The starting design is a 78-residue minibinder whose two helices lie against a helix-turn-helix domain-containing protein from the Terrabacteria group.

Target sequence: MNMNNFEKLYTIEDIAKMTRLTSRTIRNYLKDGILEGKKIGGQWRFTMKDIENFFDNSKSKEEVRATQNNEVLDFLKGKNVDSQKEVQICTIIDLHCKNILEGKELSKKLITIINEDEEAVKNGAKFSYEYIKESSKARFALFGDPEFIIKTLKTLEK

Starting binder sequence: MSEEERERIRRISRRIDREAMEELKRMMRRYRELWAELERAVEAGDEEEAARVYRMIEKAEERAMKQMRYILMLGPED

Structure prediction before any mutation:
């Protein structure tokens, strides 16, 4: 066993915060076997290697994308649970992209905004991204308060 | 667009995904190394070094979290 005695062990809640997913989603990934860990004292615990293995698994990308797509449906059903602001927006934006590389570049711009704006994230800011090859489009689903949506739309407009 | 150009684009896209995962793995290695450094500082009784290393661990964790989110937003290949 090559793990040192000081290394942090993560909880389900820790992983949820790290990935911007819900604890319920993380528990589902455990049930499906794409996230593995150990129960210690009746509580799930994970090493950073366990988290690395989750990301190194190609099945995990598909499951996370499916989770993100369901968030639009949840919003439509009034299940938007992450916001304390009076106004919340969910908008779907299709942009013409010649290929998947242009879509990835746009997605990179958006994640940079979110990673640099902790206040927006506290107010429920998030997005999902998909490249639709058949119509040469990048599709984004944006969630947030008006200030975040306006900032993000201005960035995508360029 | 020619089939050759489509195949080049697919190769570039896969390389972007692979490089993002390789960067996460490098960040995770650095993270583990810092915990080992913390253990040594604590065992040596060097409280100032231990505090310094712990702050580096917090930053390394934050970098890894941002990289994880980036990987999730690259989308699946093909």
């Amino acid at each position: 066993m090559n793990m040192n005695n000081f290394e942090k062990l993560y909880t389900i809640e820790d992983i949820a915060k790290m990935t911007r997913l819900t604890s319920r989603t993380i528990r589902n990934y455990l049930k499906d076997g794409i996230l593995e860990g150990k129960k210690i004292g009746g509580q799930w615990r994970f090493t950073m290697k366990d988290i690395e293995n989750f990301f190194d698994n190609s099945k995990s990308k598909e499951e996370v994308r499916a989770t993100q797509n369901n968030e639009v449906l949840d919003f439509l059903k009034g299940k938007n649970v992450d916001s304390q602001k009076e106004v919340q927006i969910c908008t779907i934006i299709d942009l013409h992209c010649k290929n998947i590389l242009e879509g990835k570049e746009l997605s990179k711009k958006l994640i940079t905004i979110i990673n640099e704006d902790e206040e927006a994230v506290k107010n429920g800011a998030k997005f999902s991204y998909e490249y639709i090859k058949e119509s040469s489009k990048a599709r984004f689903a944006l969630f947030g308060d008006p200030e975040f949506i306006i900032k993000t739309l201005k960035t995508l407009e360029k | 667009m020619s089939e050759e150009e489509r195949e080049r684009i697919r190769r570039i896209s896969r390389r972007i995904d692979r490089e993002a995962m390789e960067e996460l793995k490098r960040m995770m290695r650095r993270y583990r190394e810092l915990w080992a450094e913390l253990e040594r500082a604590v065992e040596a009784g060097d409280e100032e070094e231990a505090a310094r290393v712990y702050r580096m661990i917090e930053k390394a964790e934050e970098r890894a979290m941002k990289q994880m989110r980036y990987i999730l937003m690259l989308g699946p290949e093909d």

Helix 1 of the binder runs from target Leu101 and Lys104, past the acidic target pair Glu52 and Asp56, to a target loop around Phe6. Helix 2 returns across target Tyr10, Met18, Phe55 and Ile111. Every structure and outcome here is a prediction, with no binding measurement behind it. Each design mutates the best binder so far, called the reference, and is compared with it.

Binder Val42, on helix 1, rests against target Phe6. What does p.Val42Ile do?

The mutation is predicted to be neutral, so the start remains the reference. Isoleucine meets the same ring, which suggests that either branched hydrophobic side chain serves here.

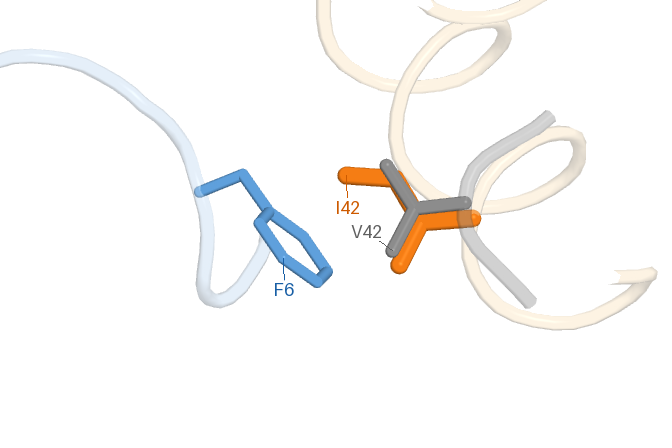
The p.Val42Ile site, with the old side chain in gray, the new one in orange and target Phe6 in blue. In every panel, a dashed line is a polar contact in that particular model; some don't hold up in repeat predictions, and the text doesn't count them.

Binder Lys25, midway along helix 1, lies against target Glu52 and forms a salt bridge with target Asp56. How does p.Lys25Arg fare?

It is level with the reference by the score and is not kept. Arginine preserves the bridge but gives up the Glu52 contact, while binder Asp78 pairs with target Lys133. Either positive side chain seems to suit this acidic patch.

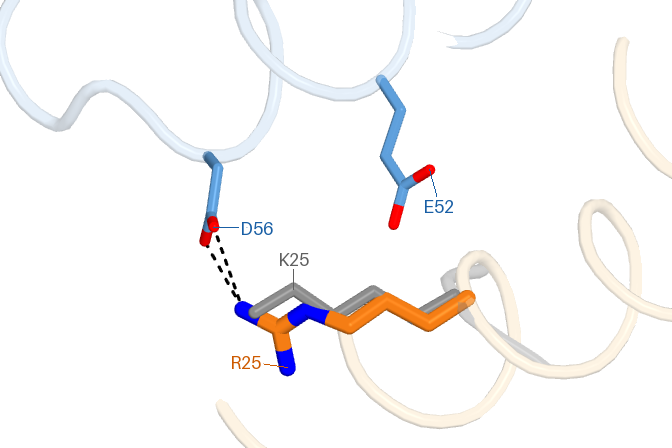
The p.Lys25Arg site with target Glu52 and Asp56.

One turn earlier, binder Met21 touches target Phe55 and Asp56. Does shortening it with p.Met21Val matter?

The predicted effect is negligible, and the reference stands. Valine keeps only the Asp56 contact. Other contacts adjust, with binder Met68 reaching target Met48, which may offset the loss.

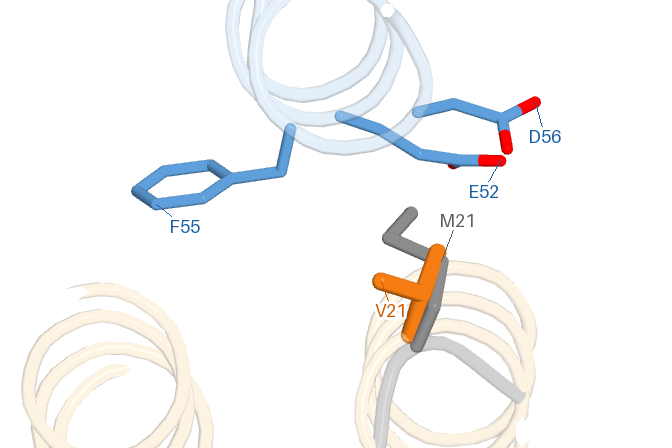
The p.Met21Val site with target Glu52, Phe55 and Asp56.

On helix 2, binder Glu61 makes a salt bridge to target Lys8 and a hydrogen bond to target Tyr10. What follows from p.Glu61Leu?

This design is predicted to be neutral and is set aside. Leucine can form neither bond and only grazes target Tyr10, Met18 and Met48. Binder Glu62 also ceases to sit near target Glu118, so relief of that repulsion may compensate.

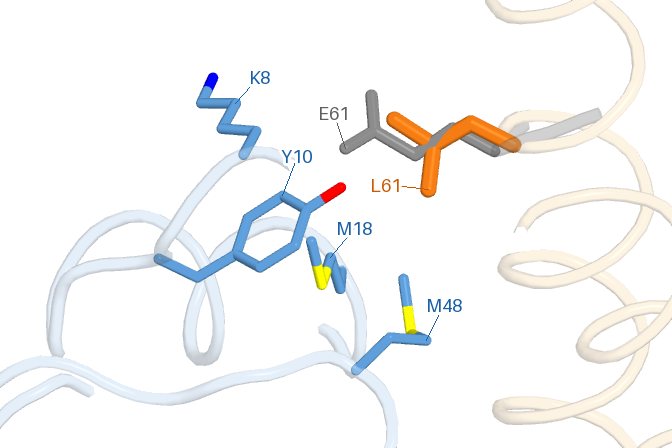
The p.Glu61Leu site with target Lys8, Tyr10, Met18 and Met48.

Binder Trp35, on helix 1, covers target loop residues Phe6, Glu7 and Lys8. What is the effect of p.Trp35Lys?

The predicted effect is strongly negative, and tryptophan stays. Lysine makes only glancing contact with target Phe6 and Lys8. A thin, flexible, charged chain probably cannot replace the broad surface that the indole ring offers this loop.

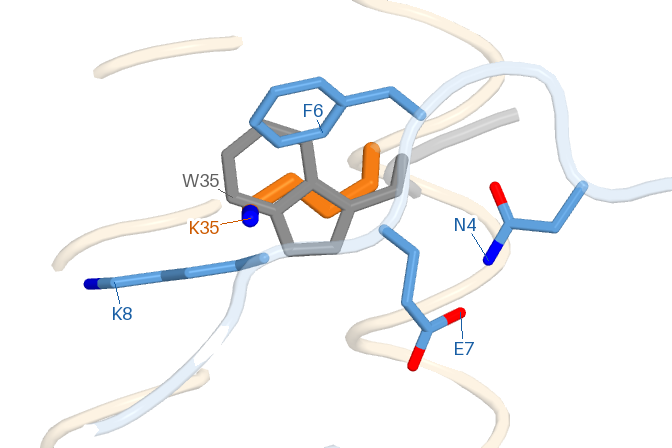
The p.Trp35Lys site with target Asn4, Phe6, Glu7 and Lys8.

On helix 2, binder Glu58 has no consistent target partner, while binder Lys66 touches target Asn115. How does p.Glu58Lys + p.Lys66Arg compare?

It is neither superior nor inferior by the score, so neither mutation is kept. Binder Lys58 also lacks a partner, and Arg66 adds a hydrogen bond to the backbone of target Asn115. Further contacts appear elsewhere, a reminder that extra contacts need not improve a prediction.

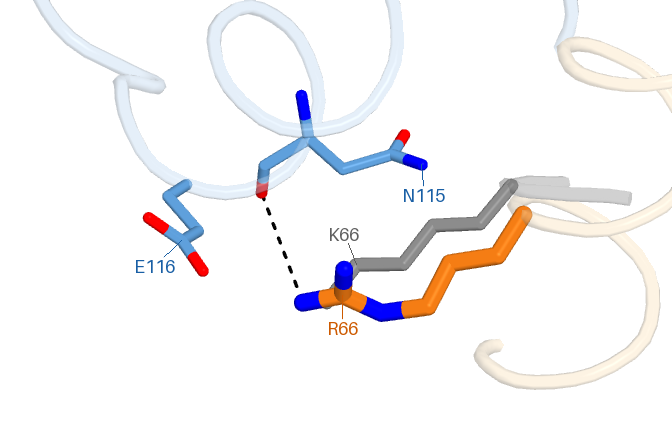
The p.Lys66Arg site with target Asn115 and Glu116.

Binder Leu38 on helix 1 only brushes target Phe6, and binder Met68 on helix 2 sits among target Met18, Ile51 and Phe55. What comes of p.Leu38Phe + p.Met68Ile?

The pair is predicted to be beneficial, and this design becomes the reference. Binder Phe38 settles against target Phe6, while Ile68 keeps the Met18 and Phe55 contacts. Nearby, the backbone of binder Trp35 gains a hydrogen bond to target Asn4. Fuller aromatic contact with the loop is a plausible cause, though neither mutation is tested alone.

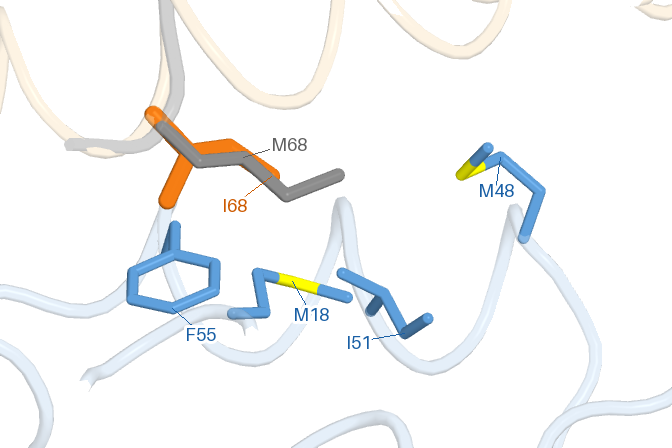
The p.Met68Ile site with target Met18, Met48, Ile51 and Phe55.

Near the end of helix 2, binder Met73 reaches target Ile111, Phe127, Ser128 and Tyr129, and its backbone bonds to target Ser107. What happens with p.Met73Ala?

The design is superior by the score and takes over as the reference. Alanine keeps only the Ser107 and Ile111 contacts, but hydrogen bonds form from binder Lys66 and Arg69 to the backbones of target Asn115 and Met18, and from the backbone of binder Pro76 to target Lys104. Removing bulk may let the helix seat more comfortably.

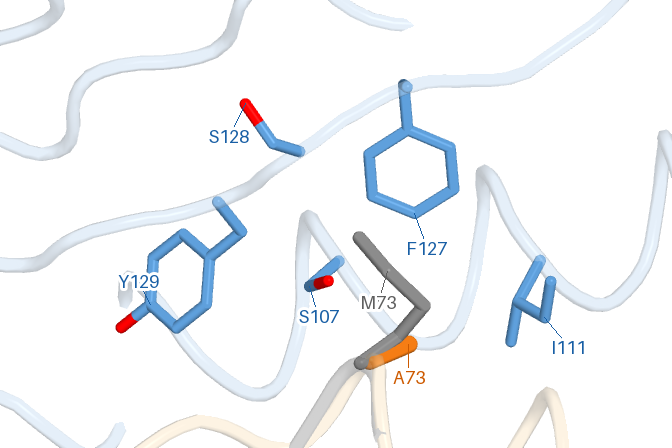
The p.Met73Ala site with target Ser107, Ile111, Phe127, Ser128 and Tyr129.

On helix 1, binder Met28 touches target Met48 and Glu52, while binder Arg32 forms a salt bridge with that glutamate but lies near target Lys49. What does p.Met28Val + p.Arg32Leu do?

The predicted effect is positive, and both mutations join the reference. Valine retains both of methionine's partners, whereas leucine merely skims target Glu7. Ending the repulsion from Lys49 may outweigh the lost bridge, or valine may make the same contacts with less flexibility to surrender. This design cannot separate the two.

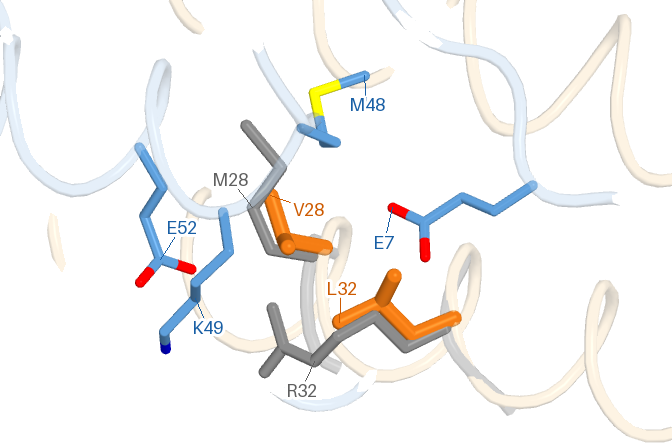
The p.Met28Val + p.Arg32Leu sites with target Glu7, Met48, Lys49 and Glu52.

Binder Lys25 still pairs with target Asp56, and binder Tyr31, further along helix 1, hydrogen-bonds to target Tyr10 and leans on target Met48. Where does p.Lys25Val + p.Tyr31Leu land?

It is far inferior by the score and is dropped. Valine touches target Glu52 and leucine touches Met48, but the salt bridge and hydrogen bond are gone. Their loss probably explains the fall, although the share of each is unknown.

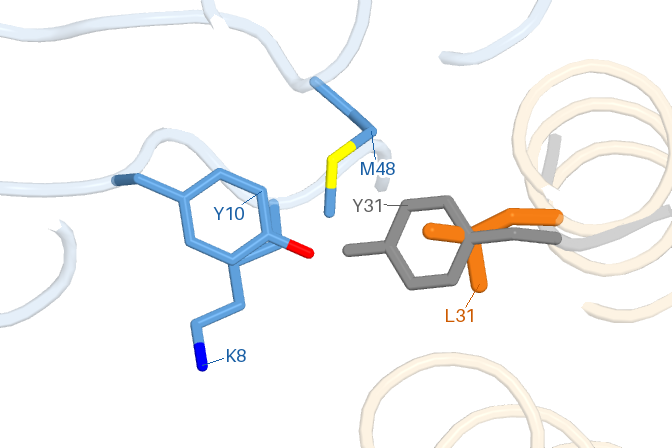
The p.Tyr31Leu site with target Lys8, Tyr10 and Met48.

Binder Trp35 spans the target loop from Asn4 to Lys8, and binder Lys66 now hydrogen-bonds to target Asn115. How does p.Trp35Val + p.Lys66Gln fare?

The pair is predicted to be strongly deleterious, leaving the reference unchanged. Valine reaches only target Lys8, and glutamine moves to target Val121, Lys126 and the backbone of Ala125. The whole binder shifts, breaking its Lys25 bridge to target Asp56. Given the result of p.Trp35Lys, the missing indole is a likely cause, though glutamine may contribute.

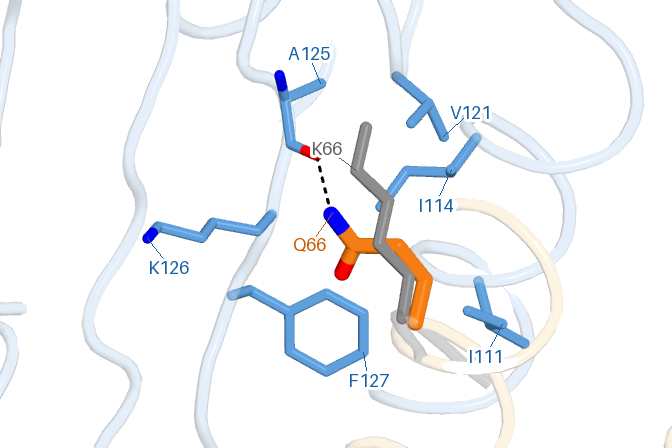
The p.Lys66Gln site, with the old binder laid onto the new pose, near target Val121, Ala125 and Lys126.

Binder Val28 meets target Met48 and Glu52, and binder Trp35 lies over target Phe6, Glu7 and Lys8. What is expected of p.Val28Asn + p.Trp35Tyr?

The predicted effect is negative, and neither is carried forward. Asparagine keeps the Met48 contact and hydrogen-bonds to Glu52. Tyrosine retains much of the loop contact and bonds to the backbone of target Lys8, but helix 2 loses contacts with target Arg65, Ile111 and Asn115. A smaller ring may partly substitute for tryptophan, which would fit the milder decline than with lysine or valine, but either mutation could carry the cost.

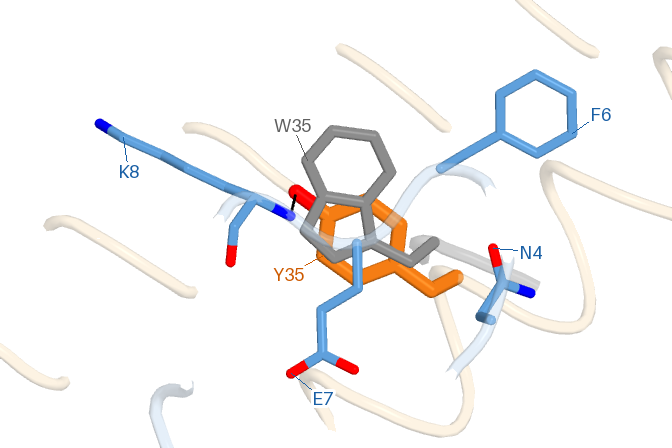
The p.Trp35Tyr site with target Asn4, Phe6, Glu7 and Lys8.

Binder Ile12, early in helix 1, touches target Leu101, and binder Tyr70 on helix 2 lies along target Lys108 and Ile111. What does p.Ile12Tyr + p.Tyr70Met change?

The pair is predicted to be neutral, and the reference holds. Both new residues keep the old partners, and binder Lys66 gains a salt bridge to target Glu116. These sites appear to accept aromatic or aliphatic side chains.

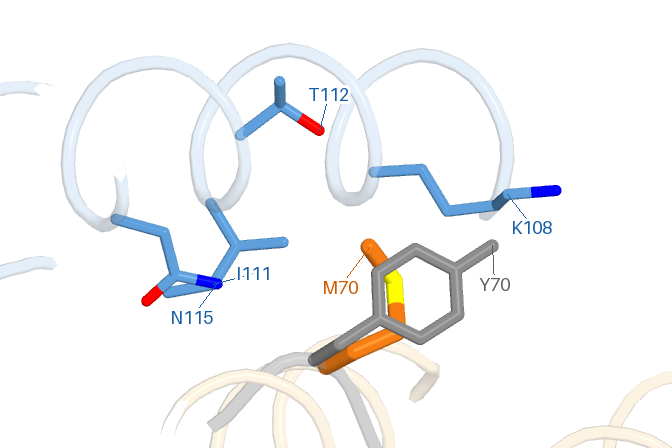
The p.Tyr70Met site with target Lys108, Ile111, Thr112 and Asn115.

Binder Ser13 on helix 1 hydrogen-bonds to target Lys104, and binder Ile68 rests on target Phe55. What results from p.Ser13Thr + p.Ile68Gly?

By the score, this design is greatly inferior, and it is discarded. Threonine touches target Leu101 and Lys104 without the hydrogen bond, glycine scarcely reaches Phe55, and the binder shifts, losing its bridge to target Asp56. Glycine probably leaves a hydrophobic gap and loosens the helix, though its effect is not isolated from threonine's.

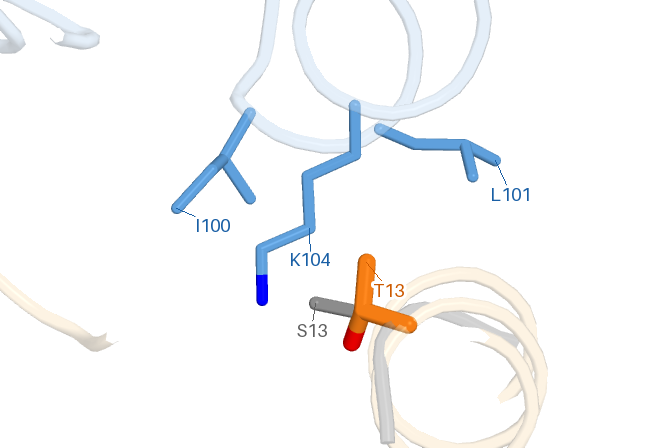
The p.Ser13Thr site, with the old binder laid onto the new pose, near target Ile100, Leu101 and Lys104.

Binder Ser13 and Ile16 both meet target Lys104, one by a hydrogen bond and the other by nonpolar contact. How does p.Ser13Asp + p.Ile16Met compare?

No appreciable effect is predicted, so the reference remains. Aspartate forms a salt bridge with Lys104 and touches target Ile100, while methionine keeps isoleucine's contact. The cost of drawing water away from the charges may cancel the benefit of pairing them.

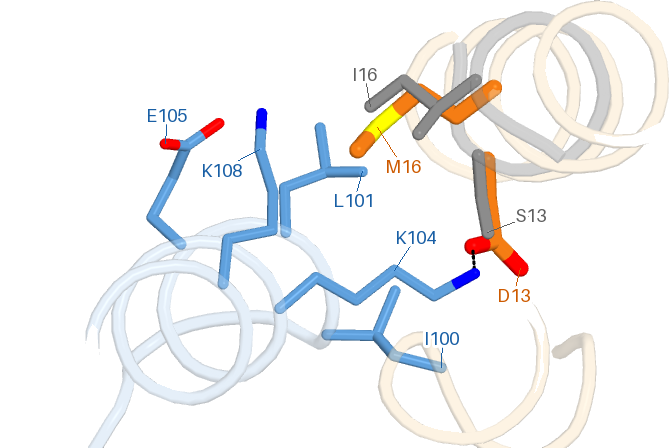
The p.Ser13Asp + p.Ile16Met sites with target Ile100, Leu101 and Lys104.

Binder Ile12 sits against target Leu101, while binder Ala36, far along the same helix, hardly reaches target Asn4. What does p.Ile12Ala + p.Ala36Arg do?

The design roughly ties with the reference by the score and is not adopted. Alanine still touches Leu101, and arginine remains marginal to Asn4. Side-chain size seems to matter little at these edges.

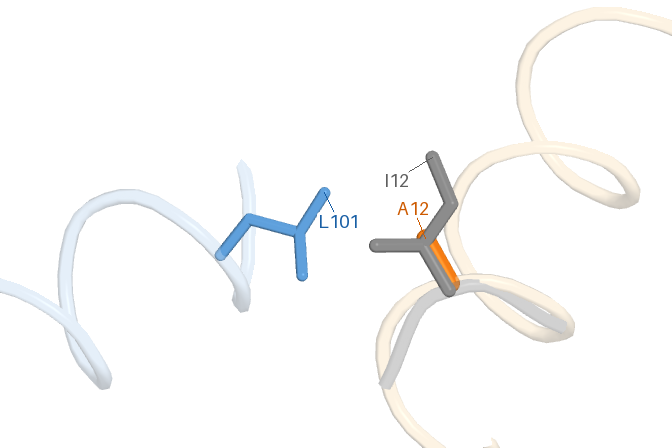
The p.Ile12Ala site with target Leu101.

Binder Asp78, in the C-terminal loop, has only slight contact with target Ile100 and Lys133. What is the effect of p.Asp78Val?

It is predicted to be neutral and is not kept. Valine lies against Ile100, and binder Glu77 gains a hydrogen bond to target Ser58 and a salt bridge to target Lys61. Contacts from a presumably mobile tail may add little.

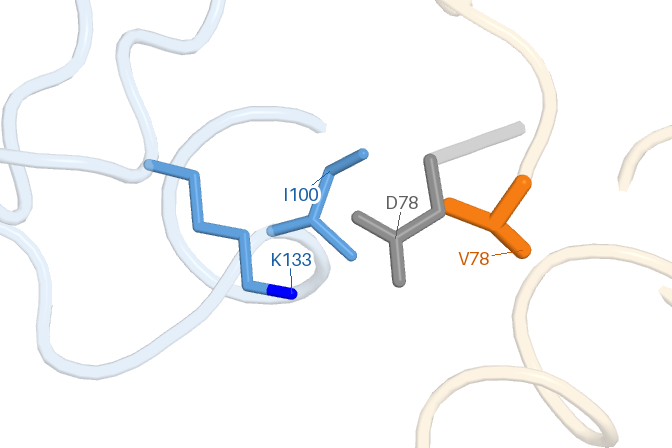
The p.Asp78Val site with target Ile100 and Lys133.

The best design of the series carries p.Met28Val + p.Arg32Leu + p.Leu38Phe + p.Met68Ile + p.Met73Ala. It is far superior to the start by the score, and its interface is modelled with confidence.

Its sequence: MSEEERERIRRISRRIDREAMEELKRMVRRYLELWAEFERAVEAGDEEEAARVYRMIEKAEERAMKQIRYILALGPED

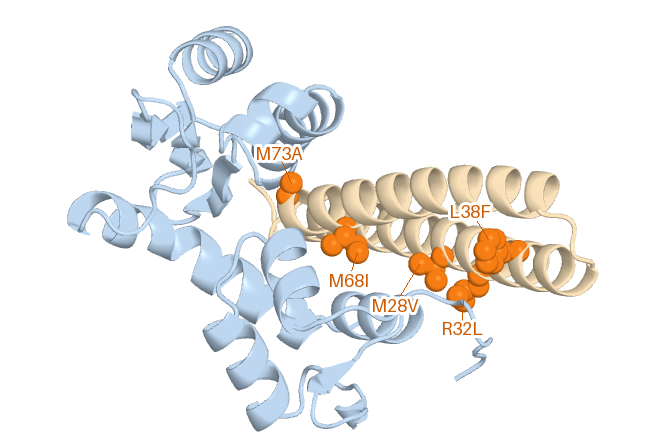
The final complex, with the target in pale blue, the binder in pale orange and side chains that differ from the start as orange spheres.

Against this target, the predictions favor tryptophan at binder position 35, spread over the target's Phe6 loop, with Phe38 and a branched hydrophobic residue at 42 beside it. Mid-interface, they favor a positive residue at binder 25 for target Asp56, tyrosine at 31 for target Tyr10, and a hydrophobic side chain at 68 for target Phe55. They also prefer compact, nonpolar binder Val28 together with uncharged Leu32, and a small residue at 73 facing target Ile111. Serine or aspartate at binder 13 supplies a polar partner for target Lys104. The evidence is cleanest at positions 35 and 73, where single mutations change the outcome.

The predictions argue against giving up the large ring at 35, removing the polar bonds at 25 and 31 together, or combining glycine at 68 with threonine at 13. Binder positions 12, 36, 58, 70 and 78 tolerate the substitutions tried but show no predicted gain from them.